# A nanobody against a YkuD domain-containing protein

A phenylalanine sits in a loop of the target, a YkuD domain-containing protein, beside strands that carry a tyrosine, an arginine and several glutamates. A ranked series of nanobody variants samples this mixed aromatic and charged surface. All structures, and the direction of every change in binding, come from computation and have not been checked by measurement.

Target sequence: MRQVTIIVTSFTLANAHIPSYPDSQNYQILYRVPLYRIYVEGRDAANNLVQEDFEAIRFGVHKSTSSQPMVVGMAQAQTHTLSWEDISTMPGNAWRVYDGFFIHEGPEYPLNGNFGSIGCVEICGVSEWDRFNKVIKDLTGVNNYNQISNSNLLTAEYEIATRPPLIQV

Starting nanobody: ELQLVESGGGLVQAGGSLTVSCAASGDISSFRGMGWSRQAPGKERELVAEITRSGSTAYADTVKGRFTISRDNAKNTLYLQMNSLKPEDTAMYYCAARVKGEYASEFHWGQGTQVTVSG

Numbering runs sequentially along each chain and follows no antibody scheme. In the starting model, the nanobody's CDR1 loop sets Arg32 against target Glu41 and Glu157. In CDR2, Glu50 pairs with target Arg37 and joins framework Leu47 against the target's phenylalanine, Phe11. In CDR3, Arg98 pairs with target Glu159. Each step edits the current lead, the best design so far, and is compared with it.

## Arg32 and the surrounding loops

Step 1 is p.Arg32His, in CDR1. The predicted affinity of this variant, set against the current lead, comes out behind. Arginine forms salt bridges with target Glu41 and Glu157, lies against Ile7 and has a backbone hydrogen bond with Gln51. The variant cannot be placed reliably, but histidine, shorter and mostly neutral, is unlikely to preserve the ion pairs.

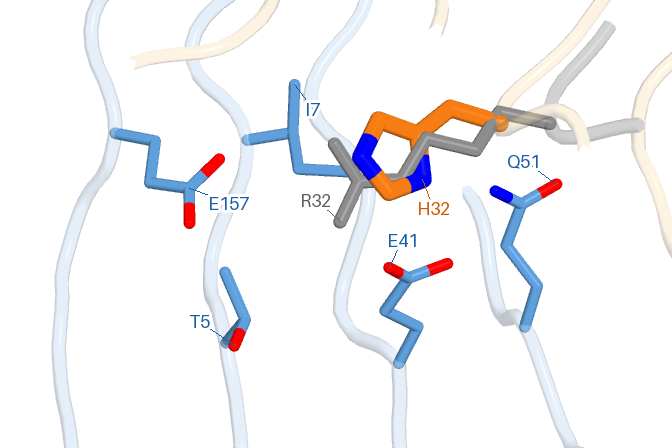
The p.Arg32His site, with the old side chain in gray, the new one in orange, and target Thr5, Ile7, Glu41, Gln51 and Glu157 in blue. Dashes in these pictures mark polar contacts in a single prediction; the discussion ignores those that don't recur across predictions.

Step 2 is p.Ser56Asp, in CDR2, and what happens to predicted binding is that it goes down. Serine only grazes target Asp53, and the variant has no dependable binding geometry. Repulsion between neighbouring carboxylates is a plausible cause.

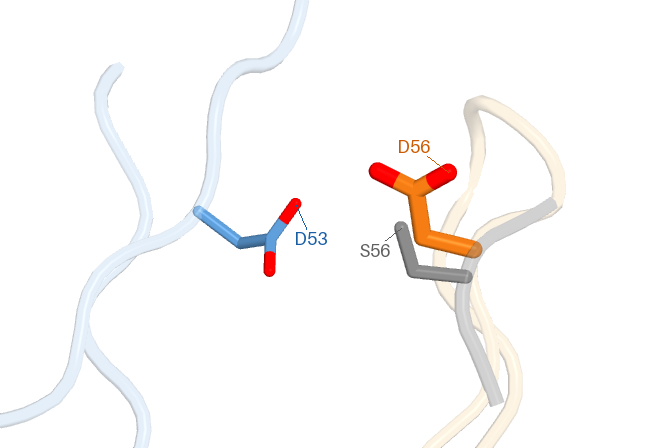
The p.Ser56Asp edit beside target Asp53.

Given p.Phe107Thr in CDR3, the step 3 variant is expected to fall short of the current lead in binding. The phenyl ring rests against target Glu159, whereas the position of threonine is uncertain. A small polar side chain probably covers too little of this surface.

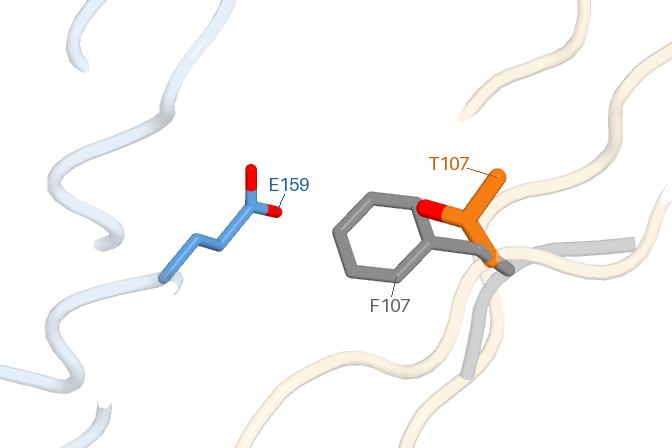
The p.Phe107Thr edit with target Glu159.

Step 4 combines p.Arg53Ser + p.Ala58Thr + p.Ala104Asn, which in silico should lower affinity. In CDR2, Arg53 leans on target Leu49 and Gln51, with a backbone hydrogen bond to the latter, while the binder's Ala58 skims target Phe11, Leu13 and Arg37. In CDR3, Ala104 just reaches target Glu157. No trustworthy complex emerges for the variant, and the loss cannot be assigned to any one edit.

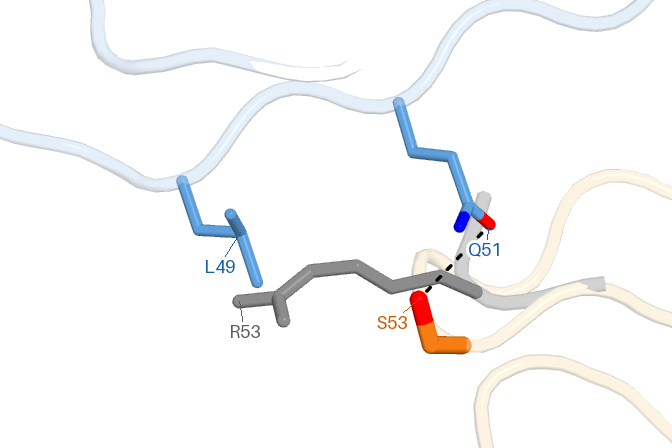
The p.Arg53Ser edit with target Leu49 and Gln51.

For the p.Ala58Asp variant of step 5, computed affinity relative to the current lead falls. Alanine lightly meets target Phe11, Leu13 and Arg37, and the placement of aspartate is unresolved. Pairing with the arginine is conceivable, but holding a charge beside the nonpolar residues may cost more than it returns.

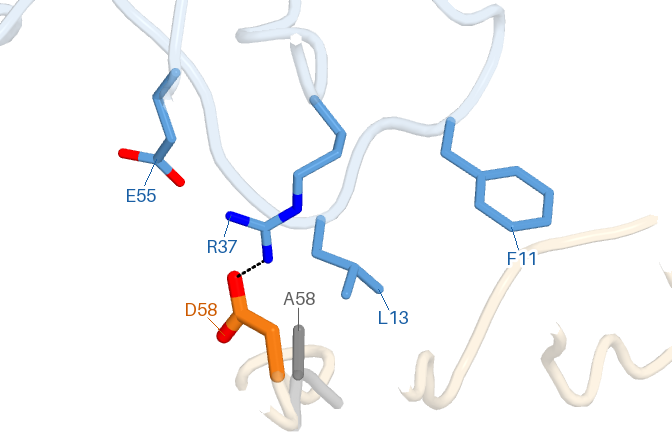
The p.Ala58Asp edit among target Phe11, Leu13, Arg37 and Glu55.

Step 6 returns to CDR1 with p.Arg32Asn, whose modelled affinity comes out behind that of the current lead. The variant yields no reliable complex. Asparagine can donate hydrogen bonds, but presumably lacks the reach and charge needed to engage target Glu41 and Glu157 as arginine does.

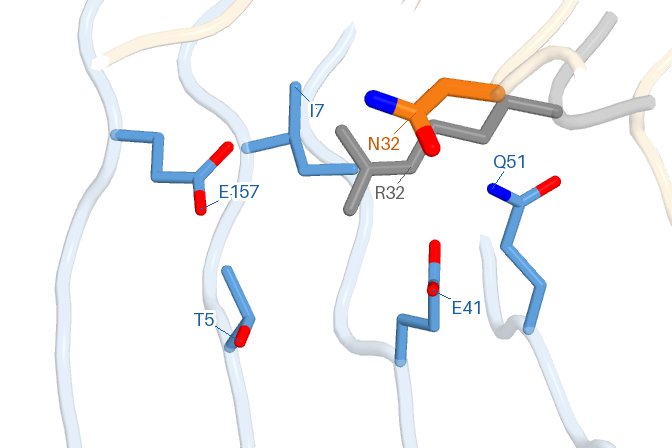
The p.Arg32Asn edit with target Ile7, Glu41, Gln51 and Glu157.

With p.Arg32Phe in step 7, predicted binding goes down. Again the bound arrangement is uncertain. A phenyl ring could in principle cover target Ile7, but it cannot replace the salt bridges to the glutamates, which suggests that bulk alone is insufficient.

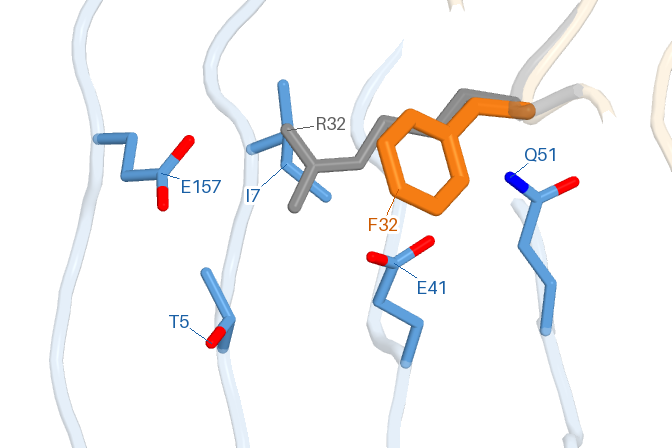
The p.Arg32Phe variant laid onto the earlier design's pose, with target Ile7, Glu41, Gln51 and Glu157.

Given p.Lys100His in CDR3, the step 8 variant is expected to bind less well than the current lead. Lysine makes only glancing contact with target Glu41, and histidine cannot be located with confidence. These contacts explain little, although a positive charge may be useful near such an acidic patch.

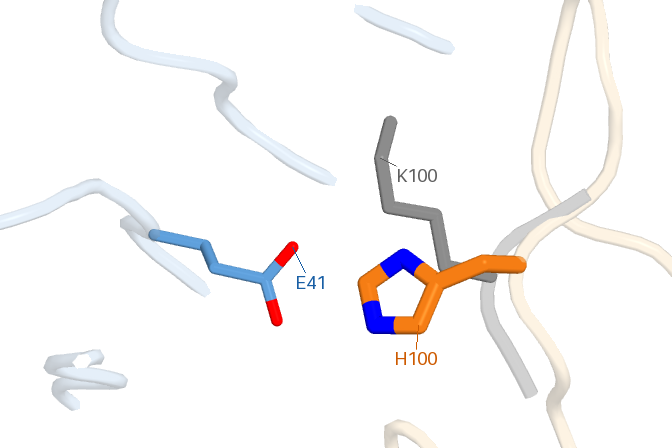
The p.Lys100His edit near target Glu41.

## The surfaces around target Gln51 and Thr79

Step 9 is p.Ser54Gly, in CDR2, which in silico should leave affinity about the same. Serine brushes target Gln51 and Asp53, and glycine brushes only Gln51. Elsewhere, binder Ser105 gains contact with target Glu159, while binder Arg53 stops packing against target Gln51. The side chain of Ser54 seems to contribute little, and the starting nanobody remains the current lead.

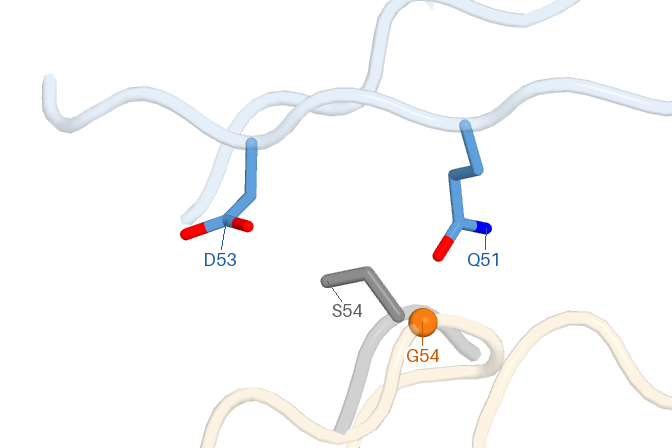
The p.Ser54Gly edit with target Gln51 and Asp53.

For the p.Tyr103Val variant of step 10, predicted affinity rises sharply. This CDR3 tyrosine hardly engages target Thr79 and Glu157, whereas valine settles against Ala77 and Gln78 and makes a backbone hydrogen bond with Thr79. A compact, β-branched residue probably lets the loop approach the target strand closely enough to form that bond.

Other contacts adjust too. The binder's Glu50 and Ser105 gain packing against target Arg37 and Glu159, respectively, and its Ser54 hydrogen-bonds to the backbone of target Gln51. The binder's Arg32 and Arg53 give up packing against target Glu41 and Gln51, respectively. This variant becomes the current lead.

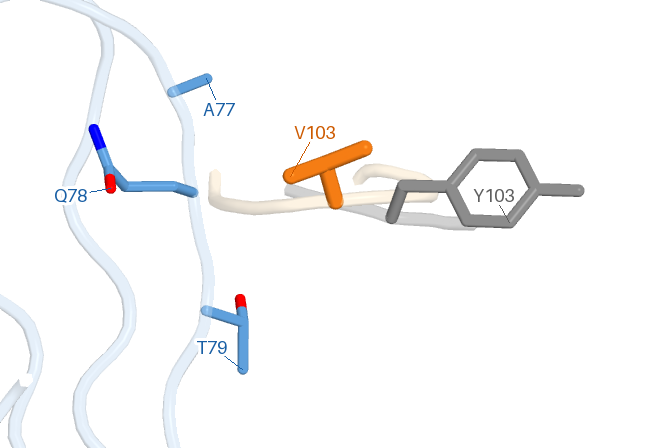
The p.Tyr103Val edit, with the old binder laid onto the new pose beside target Ala77, Gln78 and Thr79.

Step 11 alters CDR2 with p.Thr52Leu + p.Arg53Ala + p.Ser54Val, and its computed affinity, set against the current lead, comes out ahead. Leu52 keeps threonine's contact with target Tyr39 and extends to Gln51. Binder Ala53 loses arginine's contact with target Leu49 but retains the backbone hydrogen bond to Gln51. Binder Val54 now covers target Leu49 and Gln51, with a backbone hydrogen bond to the latter, where serine offered only hydrogen bonding. Binder Val103 meanwhile loses contact with target Ala77.

Aliphatic side chains plausibly suit this strand by fitting its nonpolar parts and sheltering the backbone bonds from water. No edit can be credited separately, and all three are carried forward.

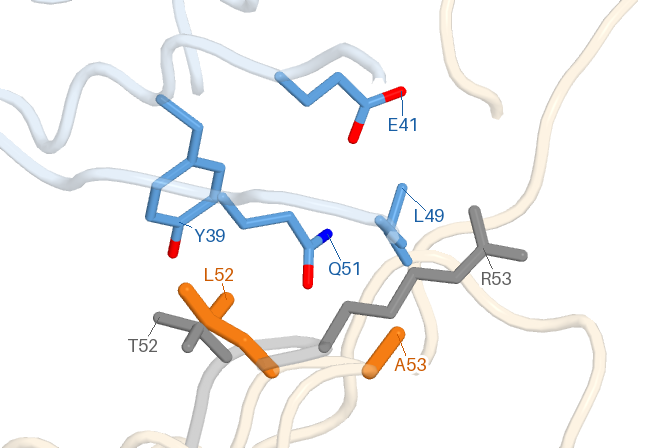
The p.Thr52Leu + p.Arg53Ala edits with target Tyr39, Glu41, Leu49 and Gln51.

Step 12 is p.Arg32Ser, and what happens to modelled binding is that it goes down steeply. In the current lead, arginine still bridges target Glu41 and Glu157 and contacts Ile7 and Gln51. The serine variant has no credible docking. As with histidine, asparagine and phenylalanine, the likely deficit is a positive charge on a long side chain.

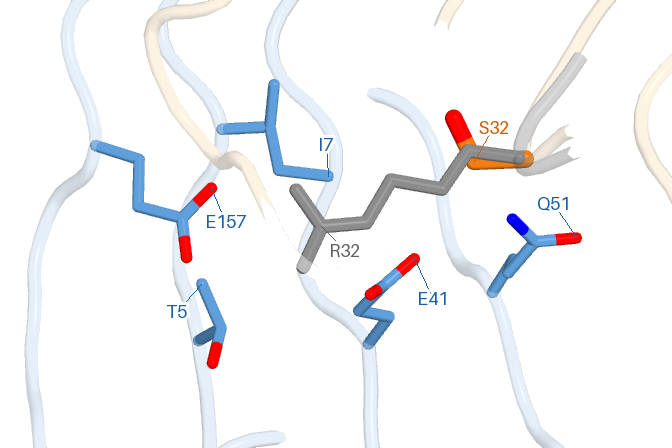
The p.Arg32Ser variant laid onto the earlier design's pose, with target Ile7, Glu41, Gln51 and Glu157.

Given p.Val103Thr, the step 13 variant is expected to surpass the current lead in binding. Threonine retains the backbone hydrogen bond to target Thr79 but loses valine's packing against Gln78, and binder Arg98 loses packing against target Tyr39. The contacts therefore do not explain the gain. Possibly a hydroxyl suits this polar neighbourhood while the branched shape is preserved. Thr103 is carried forward.

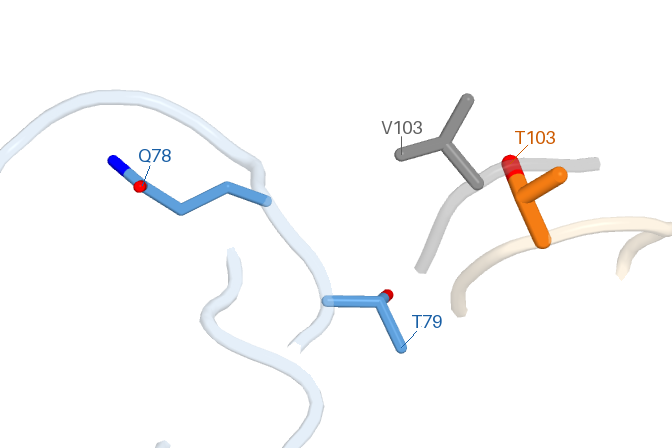
The p.Val103Thr edit with target Gln78 and Thr79.

## Target Phe11 and its charged neighbours

Step 14 is p.Glu50Tyr, in CDR2, which in silico should lower affinity greatly. Glutamate packs against target Arg37 and Tyr39, forming a salt bridge with the first and a hydrogen bond with the second, though it lies near the like-charged Asp53. Tyrosine lies against target Phe11, Leu13 and Arg37 and hydrogen-bonds to Arg37 and Asp53. These new contacts, even with the repulsion removed, apparently cannot repay the loss of the ion pair and the bond to Tyr39. The binder keeps Glu50.

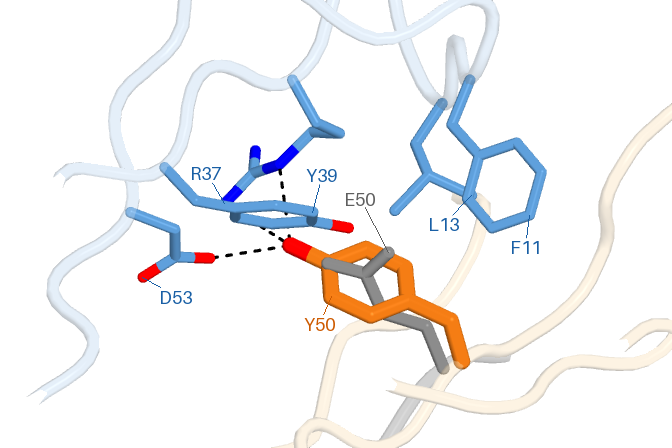
The p.Glu50Tyr edit among target Phe11, Leu13, Arg37, Tyr39 and Asp53.

For the p.Phe107Leu variant of step 15, predicted affinity rises. Both side chains rest against target Phe11 and Glu159, so the visible differences lie elsewhere. Binder Thr103 gains contact with target Ala77, and binder Ala104 with target Ala77 and Gln78. Binder Glu50 loses packing against target Arg37 and Tyr39 but is no longer close to Asp53. Leucine may let CDR3 seat more closely while supplying the nonpolar bulk that threonine lacks. The edit joins the current lead.

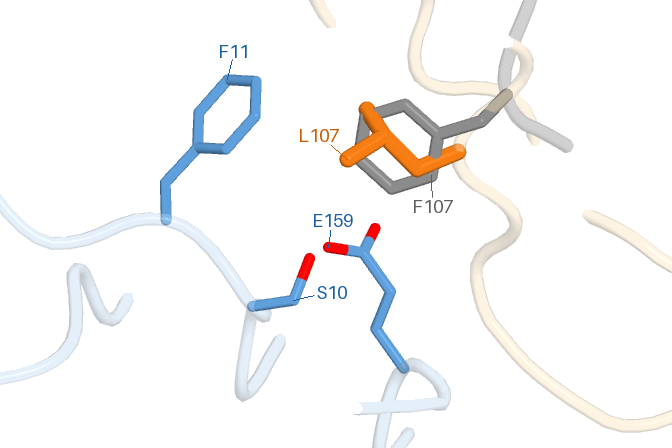
The p.Phe107Leu edit with target Ser10, Phe11 and Glu159.

Step 16 is p.Leu107Lys, whose computed affinity comes out far behind that of the current lead. Lysine gives up leucine's contact with target Phe11 and scarcely reaches Glu159, despite their opposite charges. The nanobody shifts, and its Arg32, Leu47 and Glu50 lose interactions with target Ile7, Leu13 and Tyr39, respectively. Its Glu44 gains a hydrogen bond to target Thr162 and its Leu52 meets target Arg37, but its Glu50 approaches the like-charged target Glu159. Position 107 appears to need nonpolar packing even beside an acid, and leucine stays.

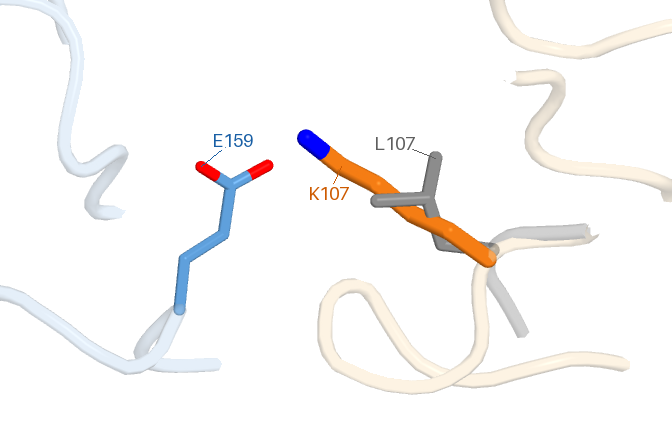
The p.Leu107Lys edit, with the old binder laid onto the new pose beside target Glu159.

With p.Arg98Lys in step 17, predicted binding goes down. Lysine preserves this CDR3 position's salt bridge to target Glu159 but loses arginine's packing against Thr9, Phe11 and Tyr39. The binder moves, gaining contacts with target Tyr39 through its Arg32 and with target Arg37 through its Leu52 and Ser56. Its Leu47 leaves target Leu13, its Glu50 loses the hydrogen bond to target Tyr39, and its Lys100 loses a salt bridge with target Glu157. Arginine's broad, flat guanidinium group probably contributes shape as well as charge, and the edit is not kept.

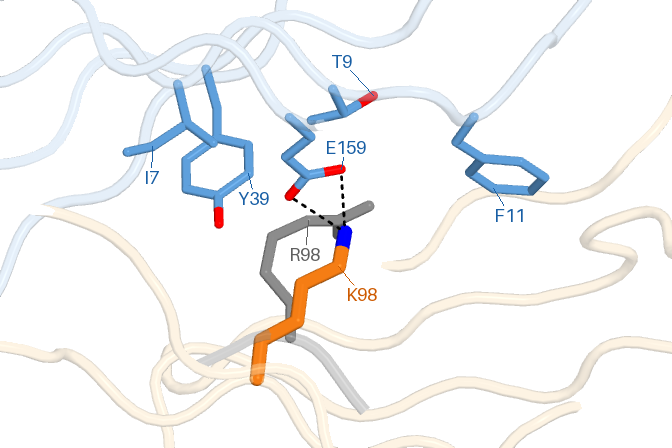
The p.Arg98Lys edit among target Ile7, Thr9, Phe11, Tyr39 and Glu159.

## The interface as a whole

The best design of the series is the step 15 variant, p.Thr52Leu + p.Arg53Ala + p.Ser54Val + p.Tyr103Thr + p.Phe107Leu relative to the start. It is predicted to bind far better than the starting nanobody, and its interface is modelled with confidence.

Final nanobody: ELQLVESGGGLVQAGGSLTVSCAASGDISSFRGMGWSRQAPGKERELVAEILAVGSTAYADTVKGRFTISRDNAKNTLYLQMNSLKPEDTAMYYCAARVKGETASELHWGQGTQVTVSG

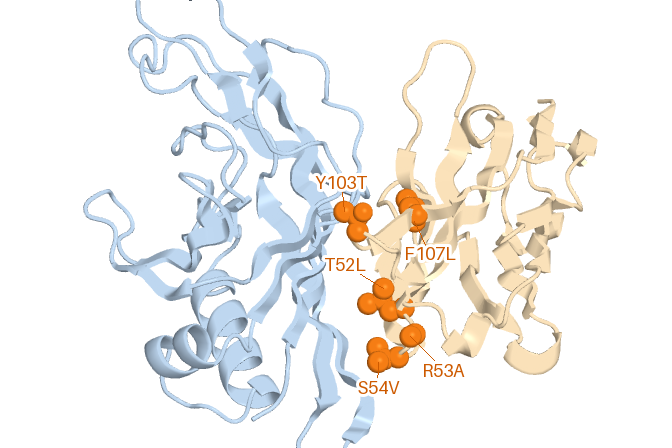
The whole final complex, with the target in pale blue, the binder in pale orange and the side chains that differ from the start as orange spheres.

The predictions favor a binder that matches the target's charges with particular side chains. Arginine at 32 spans target Glu41 and Glu157, glutamate at 50 engages target Arg37 and Tyr39, and arginine at 98 pairs with target Glu159 while lying against the aromatic residues. Lysine at 100 adds a salt bridge to target Glu157.

Around these ion pairs, the models favor close packing. Leucine at 107 joins framework Leu47 and Trp109 around target Phe11. The binder's Leu52, Ala53 and Val54, supported only as a set, follow the strand that carries target Gln51. A small β-branched residue at 103, preferably threonine, accompanies a backbone hydrogen bond to target Thr79.

The predictions disfavor acidic residues at binder positions 56 and 58, tyrosine at 103, and threonine or lysine at 107. They also weigh against trading away the charges at 32, 50 and 100, and against treating lysine as a substitute for arginine at 98.